# Fitting a nanobody to a Ner DNA-binding domain

One helical aspartate stands out at this site on the Ner winged helix-turn-helix DNA-binding domain-containing protein: the nanobody's CDR2 cradles it with backbone and side chains alike. All structures here, and all gains and losses in binding, are computational estimates rather than measurements.

Target: MMNGKEVISADWHRIDIVAALHKRGMTMRGLSEDAGLKPDTLKNALARSYPKGERIIAGALNVDPASIWPSRYMRKAS

Starting nanobody: QVQLVESGGGMVQPGGSLRLSCAASGFTFSDFIMSWVRRAPGKGPEWVSTILSRTGRTTYADSVKGRFTISRDNAKNTLYLQMNSLKPEDTALYYCATSGIGGDGRRRHWGQGTQVTVSS

Structure prediction before any mutation:
């Protein structure tokens, strides 16, 4: 993560998150339904802090949620 | 404490089959998406397959499609990988993996791995 004004966040762009899922044969709507959520609910994690949704997406990509959304996990240092 | 323990690896000839198991404990297994990942000699981790938590929908890397089948038994907290038509290039240390256990989702969890060796 670069420091300073020019780089506020190293969060993945939503397009890259969706593309990564598609490369693995998954969709946001399919993951939402798998979690017992309405089809459009999981996409809220792309727009704002949503820990349950972040866990689902990160699990599907086999990465930590903090790797996808560093900005959302800096406040959880303790 | 969270544990993932892989087993079932071994040496097999090309064209052979193996079934891997991953015993999970210390978390609510049925709530988590589970994956198999492998690391071949001199290579970084390679994603193999994923199975969703509720629906059990499965996805596979192109290199294993049609040969490998991921499955889970949520009642036994166990993940499986059935490997058929094995090739020398499948030789690797195989791990089961998940992420987001605990309240903050900070960490992927991996087992110690089970070695699969395909050679004549």
């Amino acid at each position: 993560m670069m420091n300073g004004k020019e780089v506020i966040s190293a969060d993945w762009h939503r397009i890259d998150i969706v593309a990564a899922l598609h490369k693995r044969g998954m969709t946001m709507r399919g993951l939402s339904e798998d979690a017992g959520l309405k089809p459009d609910t999981l996409k809220n994690a792309l727009a704002r802090s949503y820990p349950k949704g972040e866990r689902i997406i990160a699990g599907a990509l086999n990465v930590d949620p903090a790797s996808i959304w560093p900005s959302r996990y800096m406040r959880k240092a303790s | 404490q969270v544990q993932l323990v892989e087993s079932g690896g071994g040496m097999v000839q090309p064209g052979g089959s193996l079934r891997l198991s991953c015993a999970a404990s210390g978390f609510t297994f049925s709530d988590f998406i589970m994956s198999w990942v492998r690391r071949a000699p001199g290579k970084g981790p390679e994603w193999v397959s994923t199975i969703l938590s509720r629906t059990g929908r499965t996805t596979y890397a192109d290199s294993v499609k049609g040969r490998f089948t991921i499955s889970r038994d949520n009642a036994k907290n166990t993940l499986y990988l059935q490997m058929n038509s094995l090739k020398p290039e499948d030789t690797a240390l195989y791990y089961c993996a998940t992420s987001g256990i605990g309240g903050d989702g900070r960490r992927r969890h991996w087992g110690q791995g089970t070695q699969v060796t395909v050679s004549s």

Numbering is sequential along each chain, with no antibody scheme. The aspartate is target D34, held by binder residues 52 to 55. CDR1 lies against target R55, I56, G59 and A60, while CDR3 reaches target N62 to D64. Each mutant is made from the current lead, initially the starting nanobody.

## R54T and G105Y

Applied to this binder, R54T with G105Y is predicted to be detrimental to binding. Binder R54 lies along target D34, A35 and G36, a stretch threonine may be too short to cover, while G105 only grazes target D64 to A66. The mutant cannot be placed reliably, and either change could be responsible.

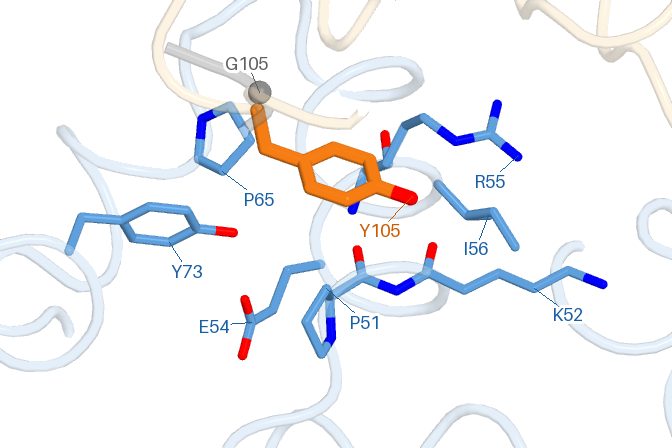
G105Y laid onto the lead's pose, with the old residue gray, the new side chain orange and target residues, including R55, P65 and Y73, blue. Each close-up shows one of several predicted models, with close polar atoms joined by dashes; the text counts only contacts that most of the models share.

## L52I and T55V

For the L52I/T55V mutant, predicted binding deteriorates. Binder L52 rests on target L31 and D34, and T55 hydrogen-bonds to that aspartate. Valine keeps threonine's shape but lacks its hydroxyl, and isoleucine branches closer to the backbone than leucine. Either could disturb the fit, though there is no dependable model to check.

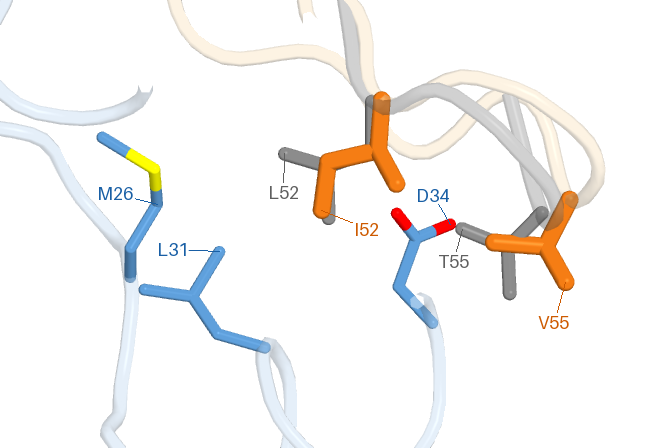
L52I and T55V overlaid on the lead's pose beside target M26, L31 and D34.

## I33M and A97E

Carrying I33M and A97E, the modelled complex appears less stable than the current lead. Binder I33 sits against target I56, G59 and A60, and A97 just brushes target N62. Methionine's flexibility or a poorly accommodated glutamate charge might cost binding, but the new contacts are uncertain.

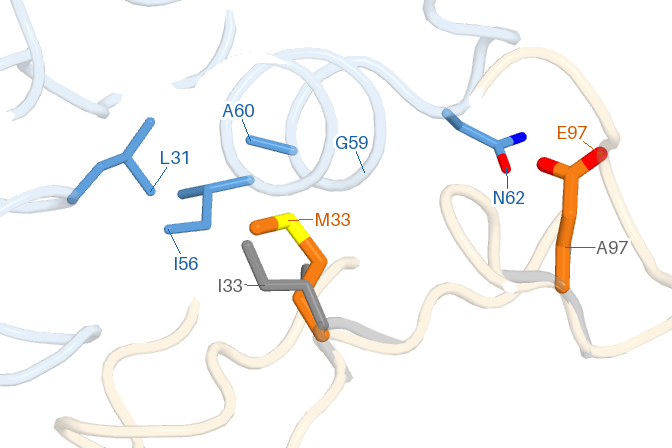
I33M and A97E superimposed on the lead's pose, with target I56, G59, A60 and N62.

## S53E

What S53E does to predicted binding is reduce it. Binder S53 hydrogen-bonds to target D34 through both backbone and side chain. No trustworthy pose emerges, but the likely problem is that a small hydrogen-bond donor gives way to a longer acid beside another acid.

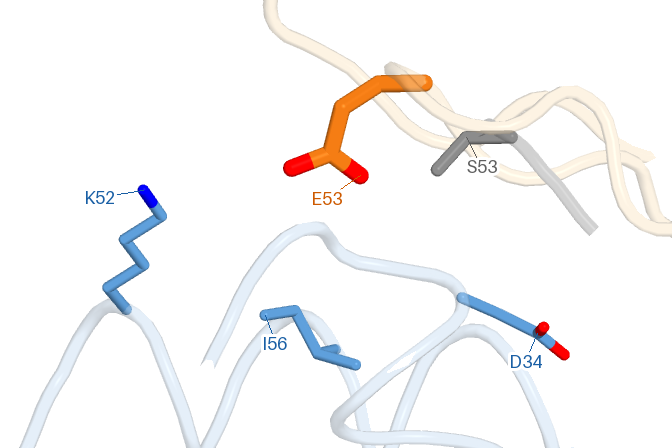
S53E with target D34, K52 and I56.

## R57I

R57I is predicted to be detrimental to binding. Binder R57 donates a hydrogen bond to the backbone of target G25, which an isoleucine side chain cannot do. That loss is a plausible cause, although the mutant's placement is unresolved.

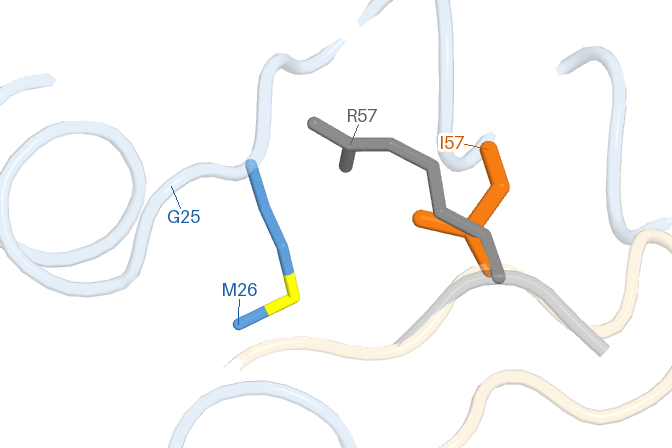
R57I laid onto the lead's pose near target G25 and M26.

## L52V and G100D

With L52V and G100D, binding is expected to deteriorate. Valine shortens the binder side chain that meets target L31 and D34, while binder G100 only skims target R55. An aspartate near that arginine sounds attractive, but without a reliable pose there is no evidence of a salt bridge.

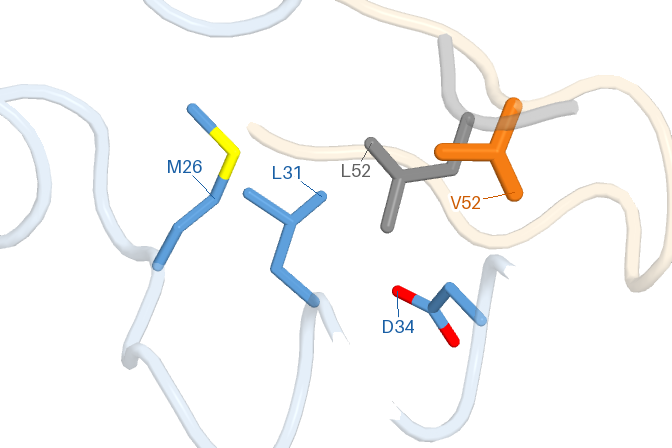
L52V with target M26, L31 and D34.

## T55R and G105N

Carrying T55R and G105N, the computed complex appears less stable than the current lead. Binder T55 nestles against target D34 and hydrogen-bonds to it, whereas G105 hardly reaches the target. That makes the bulky arginine the likelier culprit, though the changes come together and the resulting geometry is unclear.

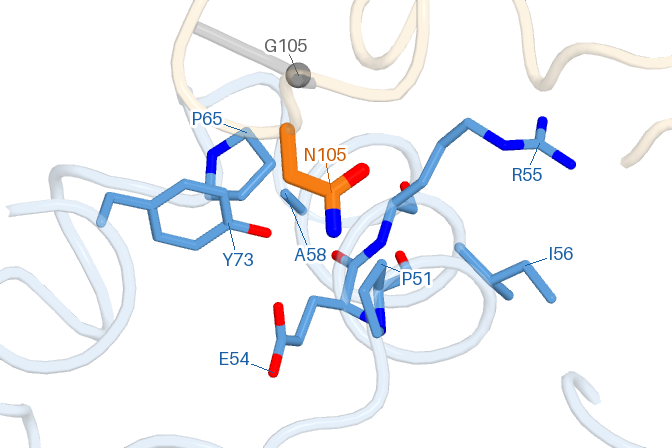
G105N overlaid on the lead's pose among target R55, P65 and Y73.

## G100T and R106G

What G100T and R106G do to predicted binding is improve it, and this mutant becomes the current lead. Binder residue 100 still only grazes target R55, and residue 106 goes from brushing target D64 to brushing D64 and P65. Binder F32 and L52 actually lose their packing on target R55 and L31, respectively. The contacts do not explain the gain.

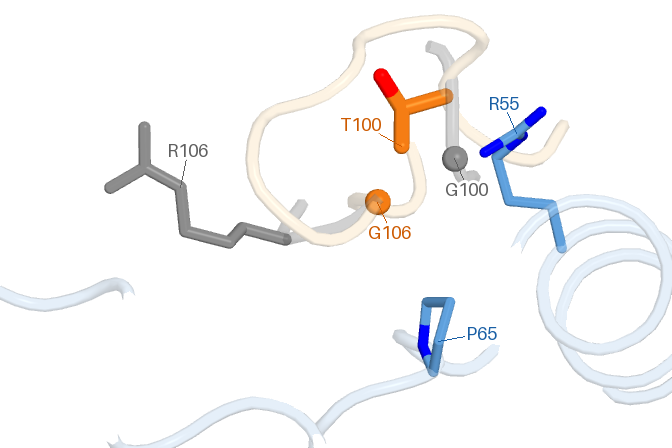
G100T and R106G with target R55 and P65.

## G56Y and T100W

Applied to the new lead, G56Y with T100W is predicted to hurt binding. Binder Y56, like the glycine, scarcely meets target D34. Binder W100 turns a glancing contact into packing against target R55 and P65, and binder I33, W47 and L52 also gain packing. However, binder T59 loses its hydrogen bond to the target R24 backbone and its contact with G25. The added bulk may shift the nanobody, trading one patch for another.

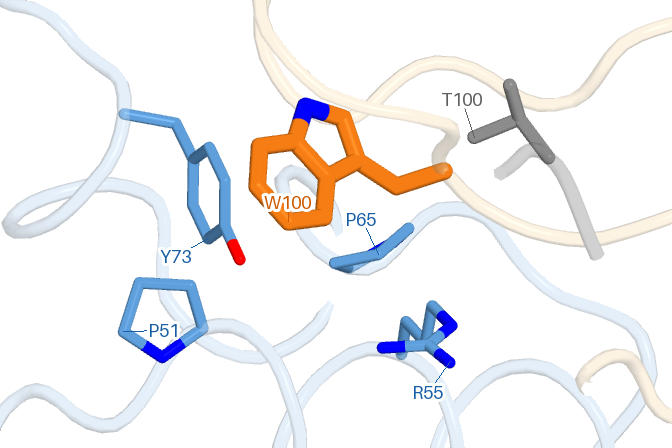
T100W with target P51, R55, P65 and Y73.

## R108I

For R108I, predicted binding improves, and the change is carried forward. In the preceding lead, binder R108 leans on target N62 and makes a backbone hydrogen bond to target D64. Isoleucine keeps both and also packs against target V63. This spot seems to suit a compact hydrophobic group better than a long, charged one.

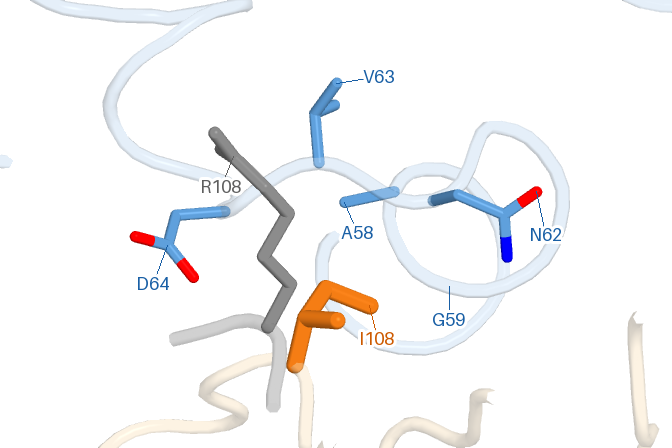
R108I with target N62, V63 and D64.

## R54H and T55R

Carrying R54H and T55R, the modelled complex appears far less stable than the current lead. Both original binder residues hydrogen-bond to target D34, and R54 also covers target A35 and G36. The mutant has no convincing pose, but replacing both plausibly dismantles the cradle around the aspartate.

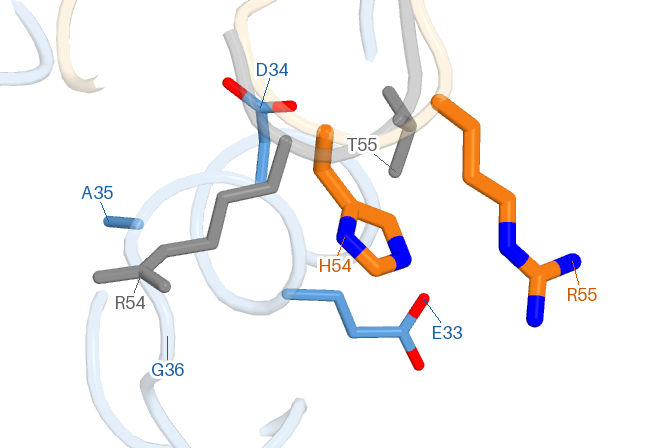
R54H and T55R laid onto the lead's pose along target E33 to G36.

## L52R

What L52R does to predicted binding is reduce it sharply. Binder L52 sits against target D34, so arginine might look like a natural charge partner. The new contacts cannot be assigned, but there may be no room for a long, charged side chain where CDR2 already surrounds the acid.

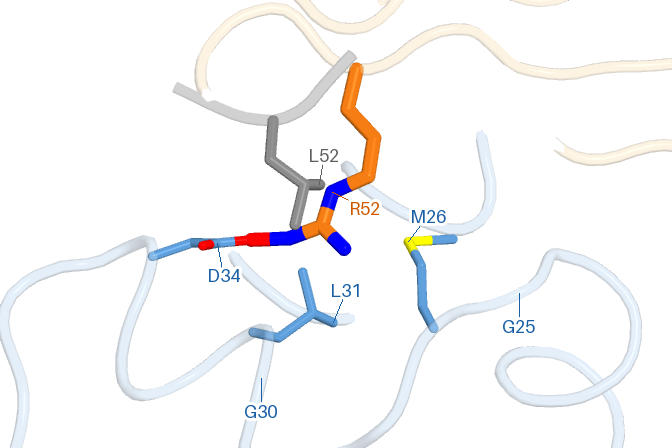
L52R with target M26, G30, L31 and D34.

## S99E and I108S

Together, S99E and I108S are predicted to be strongly detrimental. Binder S99 by now only skirts target R55 and G59, while I108 rests on target N62 and V63. Serine would give up much of that packing, and glutamate could crowd the neighbouring helix. Both ideas are inferences, since the mutant's position is uncertain.

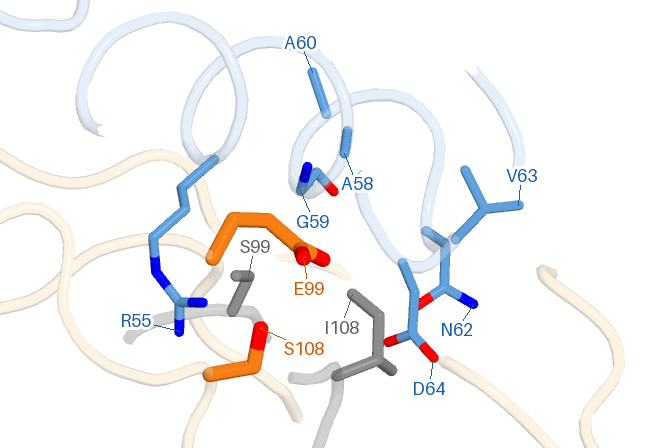
S99E and I108S with target R55, G59, N62 and V63.

## F32Y and G105R

For the F32Y/G105R mutant, binding is expected to improve, and both changes join the current lead. Binder residue 32 has no persistent target contact before or after. Where binder G105 merely brushes target P65, R105 lies against target Y73 and hydrogen-bonds to its backbone. Binder T100 also settles onto target R55 and P65, though T59 loses its packing on target R24. The contacts point toward arginine's reach, but no mutant isolates it.

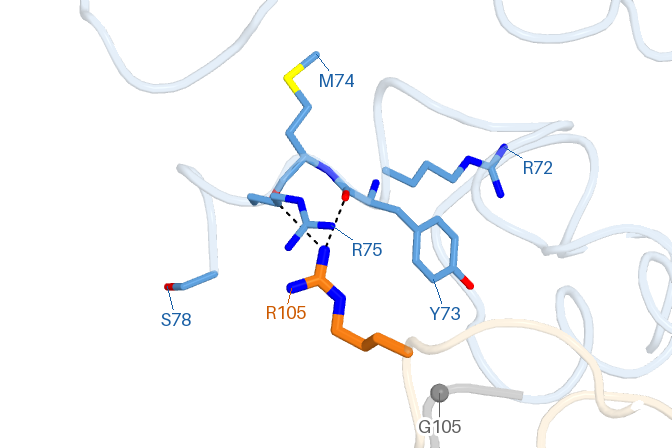
G105R with target R72, Y73, M74 and R75.

## I108L

Carrying I108L, the computed complex appears less stable than the current lead. Leucine retains the packing on target N62 and V63 and the backbone hydrogen bond to D64, yet binder T100 loses its packing on target P65. Isoleucine's branching near the backbone may help hold CDR3 in shape, so hydrophobicity alone seems insufficient.

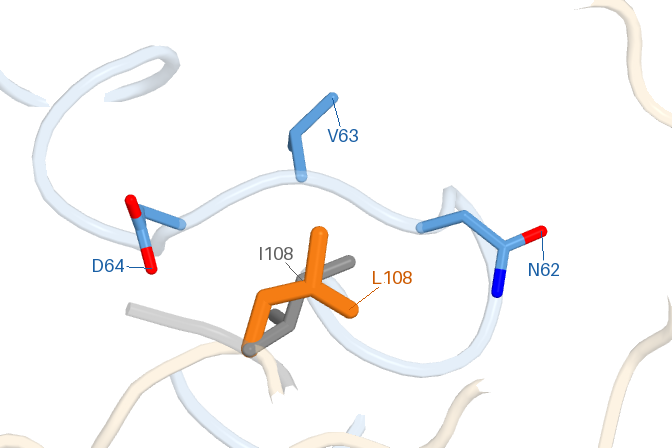
I108L with target N62, V63 and D64.

## L52G and T59S

The predicted effect of L52G with T59S is a large reduction in binding. Binder G52 hardly reaches target D34, and S59 gives up threonine's hydrogen bond to the target R24 backbone and its packing on G25. Binder S53 and R54 also lose their original hydrogen bonds to target D34, although S53 finds that residue's backbone instead. New packing on target L31 and M26 apparently cannot compensate for a rearranged CDR2.

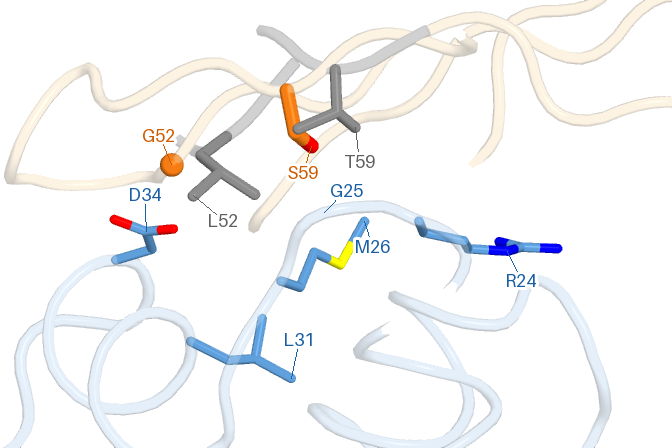
L52G and T59S with target R24, G25, M26 and D34.

## R107N

Applied to the current lead, R107N is predicted to be highly detrimental. Binder R107 lies against target D64, which asparagine only grazes. Binder T50 and T100 lose packing on target M26 and P65, respectively, while binder W110 gains some on target N62. Arginine's length and positive charge probably both suit this acidic neighbour.

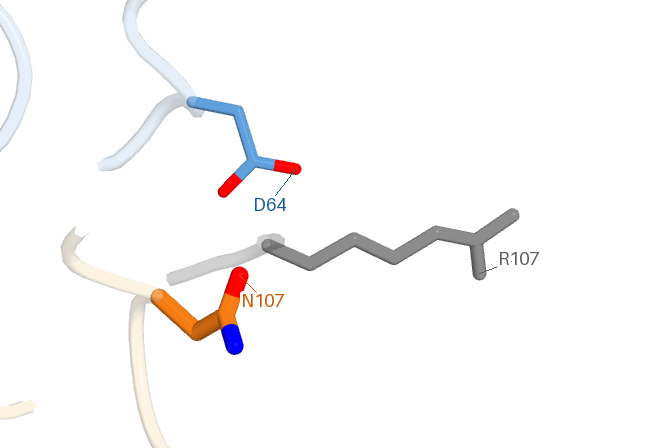
R107N beside target D64.

## R54L and G106H

For R54L with G106H, predicted binding deteriorates markedly. Binder R54 covers target D34 and G36 and bonds to the aspartate through its backbone, while G106 lightly touches target D64 and P65. Leucine removes a positive charge near an acid, and histidine may restrict a turn that glycine permits. With no reliable pose and both changed at once, the cause stays open.

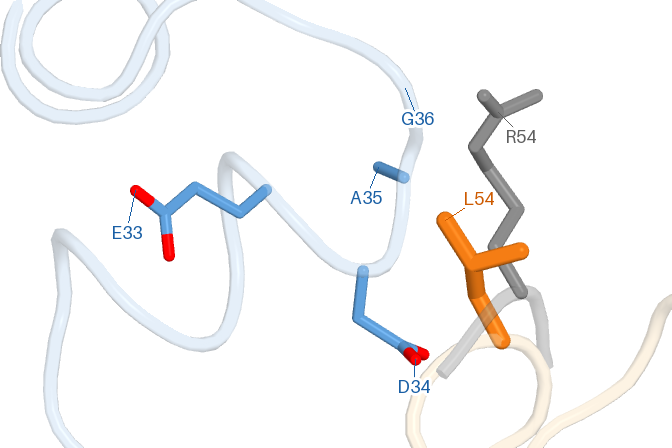
R54L with target E33, D34, A35 and G36.

## The design with F32Y, G100T, G105R, R106G and R108I

The best design overall carries these five changes and is predicted to bind far better than the start, with a confidently modelled interface.

Final nanobody: QVQLVESGGGMVQPGGSLRLSCAASGFTFSDYIMSWVRRAPGKGPEWVSTILSRTGRTTYADSVKGRFTISRDNAKNTLYLQMNSLKPEDTALYYCATSTIGGDRGRIHWGQGTQVTVSS

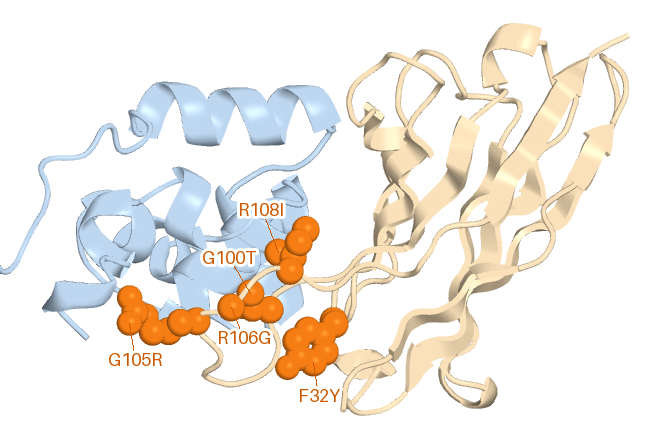
The whole final complex, with the target pale blue, the binder pale orange and side chains that differ from the start as orange spheres.

## What this target wants from a binder

The predictions favor an intact CDR2 around target D34: leucine at binder position 52 for packing, small hydroxyl side chains at 53 and 55 for hydrogen bonds, and arginine at 54 along the helix end. They also favor keeping binder R57, although it has no steady contact in the final model. Binder W47, T50 and T59 cover target R24 to M26, and binder S35 and V37 meet target N62.

In CDR3, the predictions favor isoleucine at 108 against target N62 and V63, and arginine at 107 beside target D64, both supported by single changes. Binder T100 against target R55 and P65, R105 reaching target Y73, and glycine at 106 also belong to the preferred set, though their support comes only from paired changes.

The computed results argue against an acid at binder position 53, arginine at 52, isoleucine at 57, asparagine at 107 and even leucine at 108. Paired changes also caution against shrinking residue 52, replacing R54 or removing the hydroxyl at 55. An opposite charge or extra packing seems useful here only when it fits without disturbing the hydrogen bonds already in place.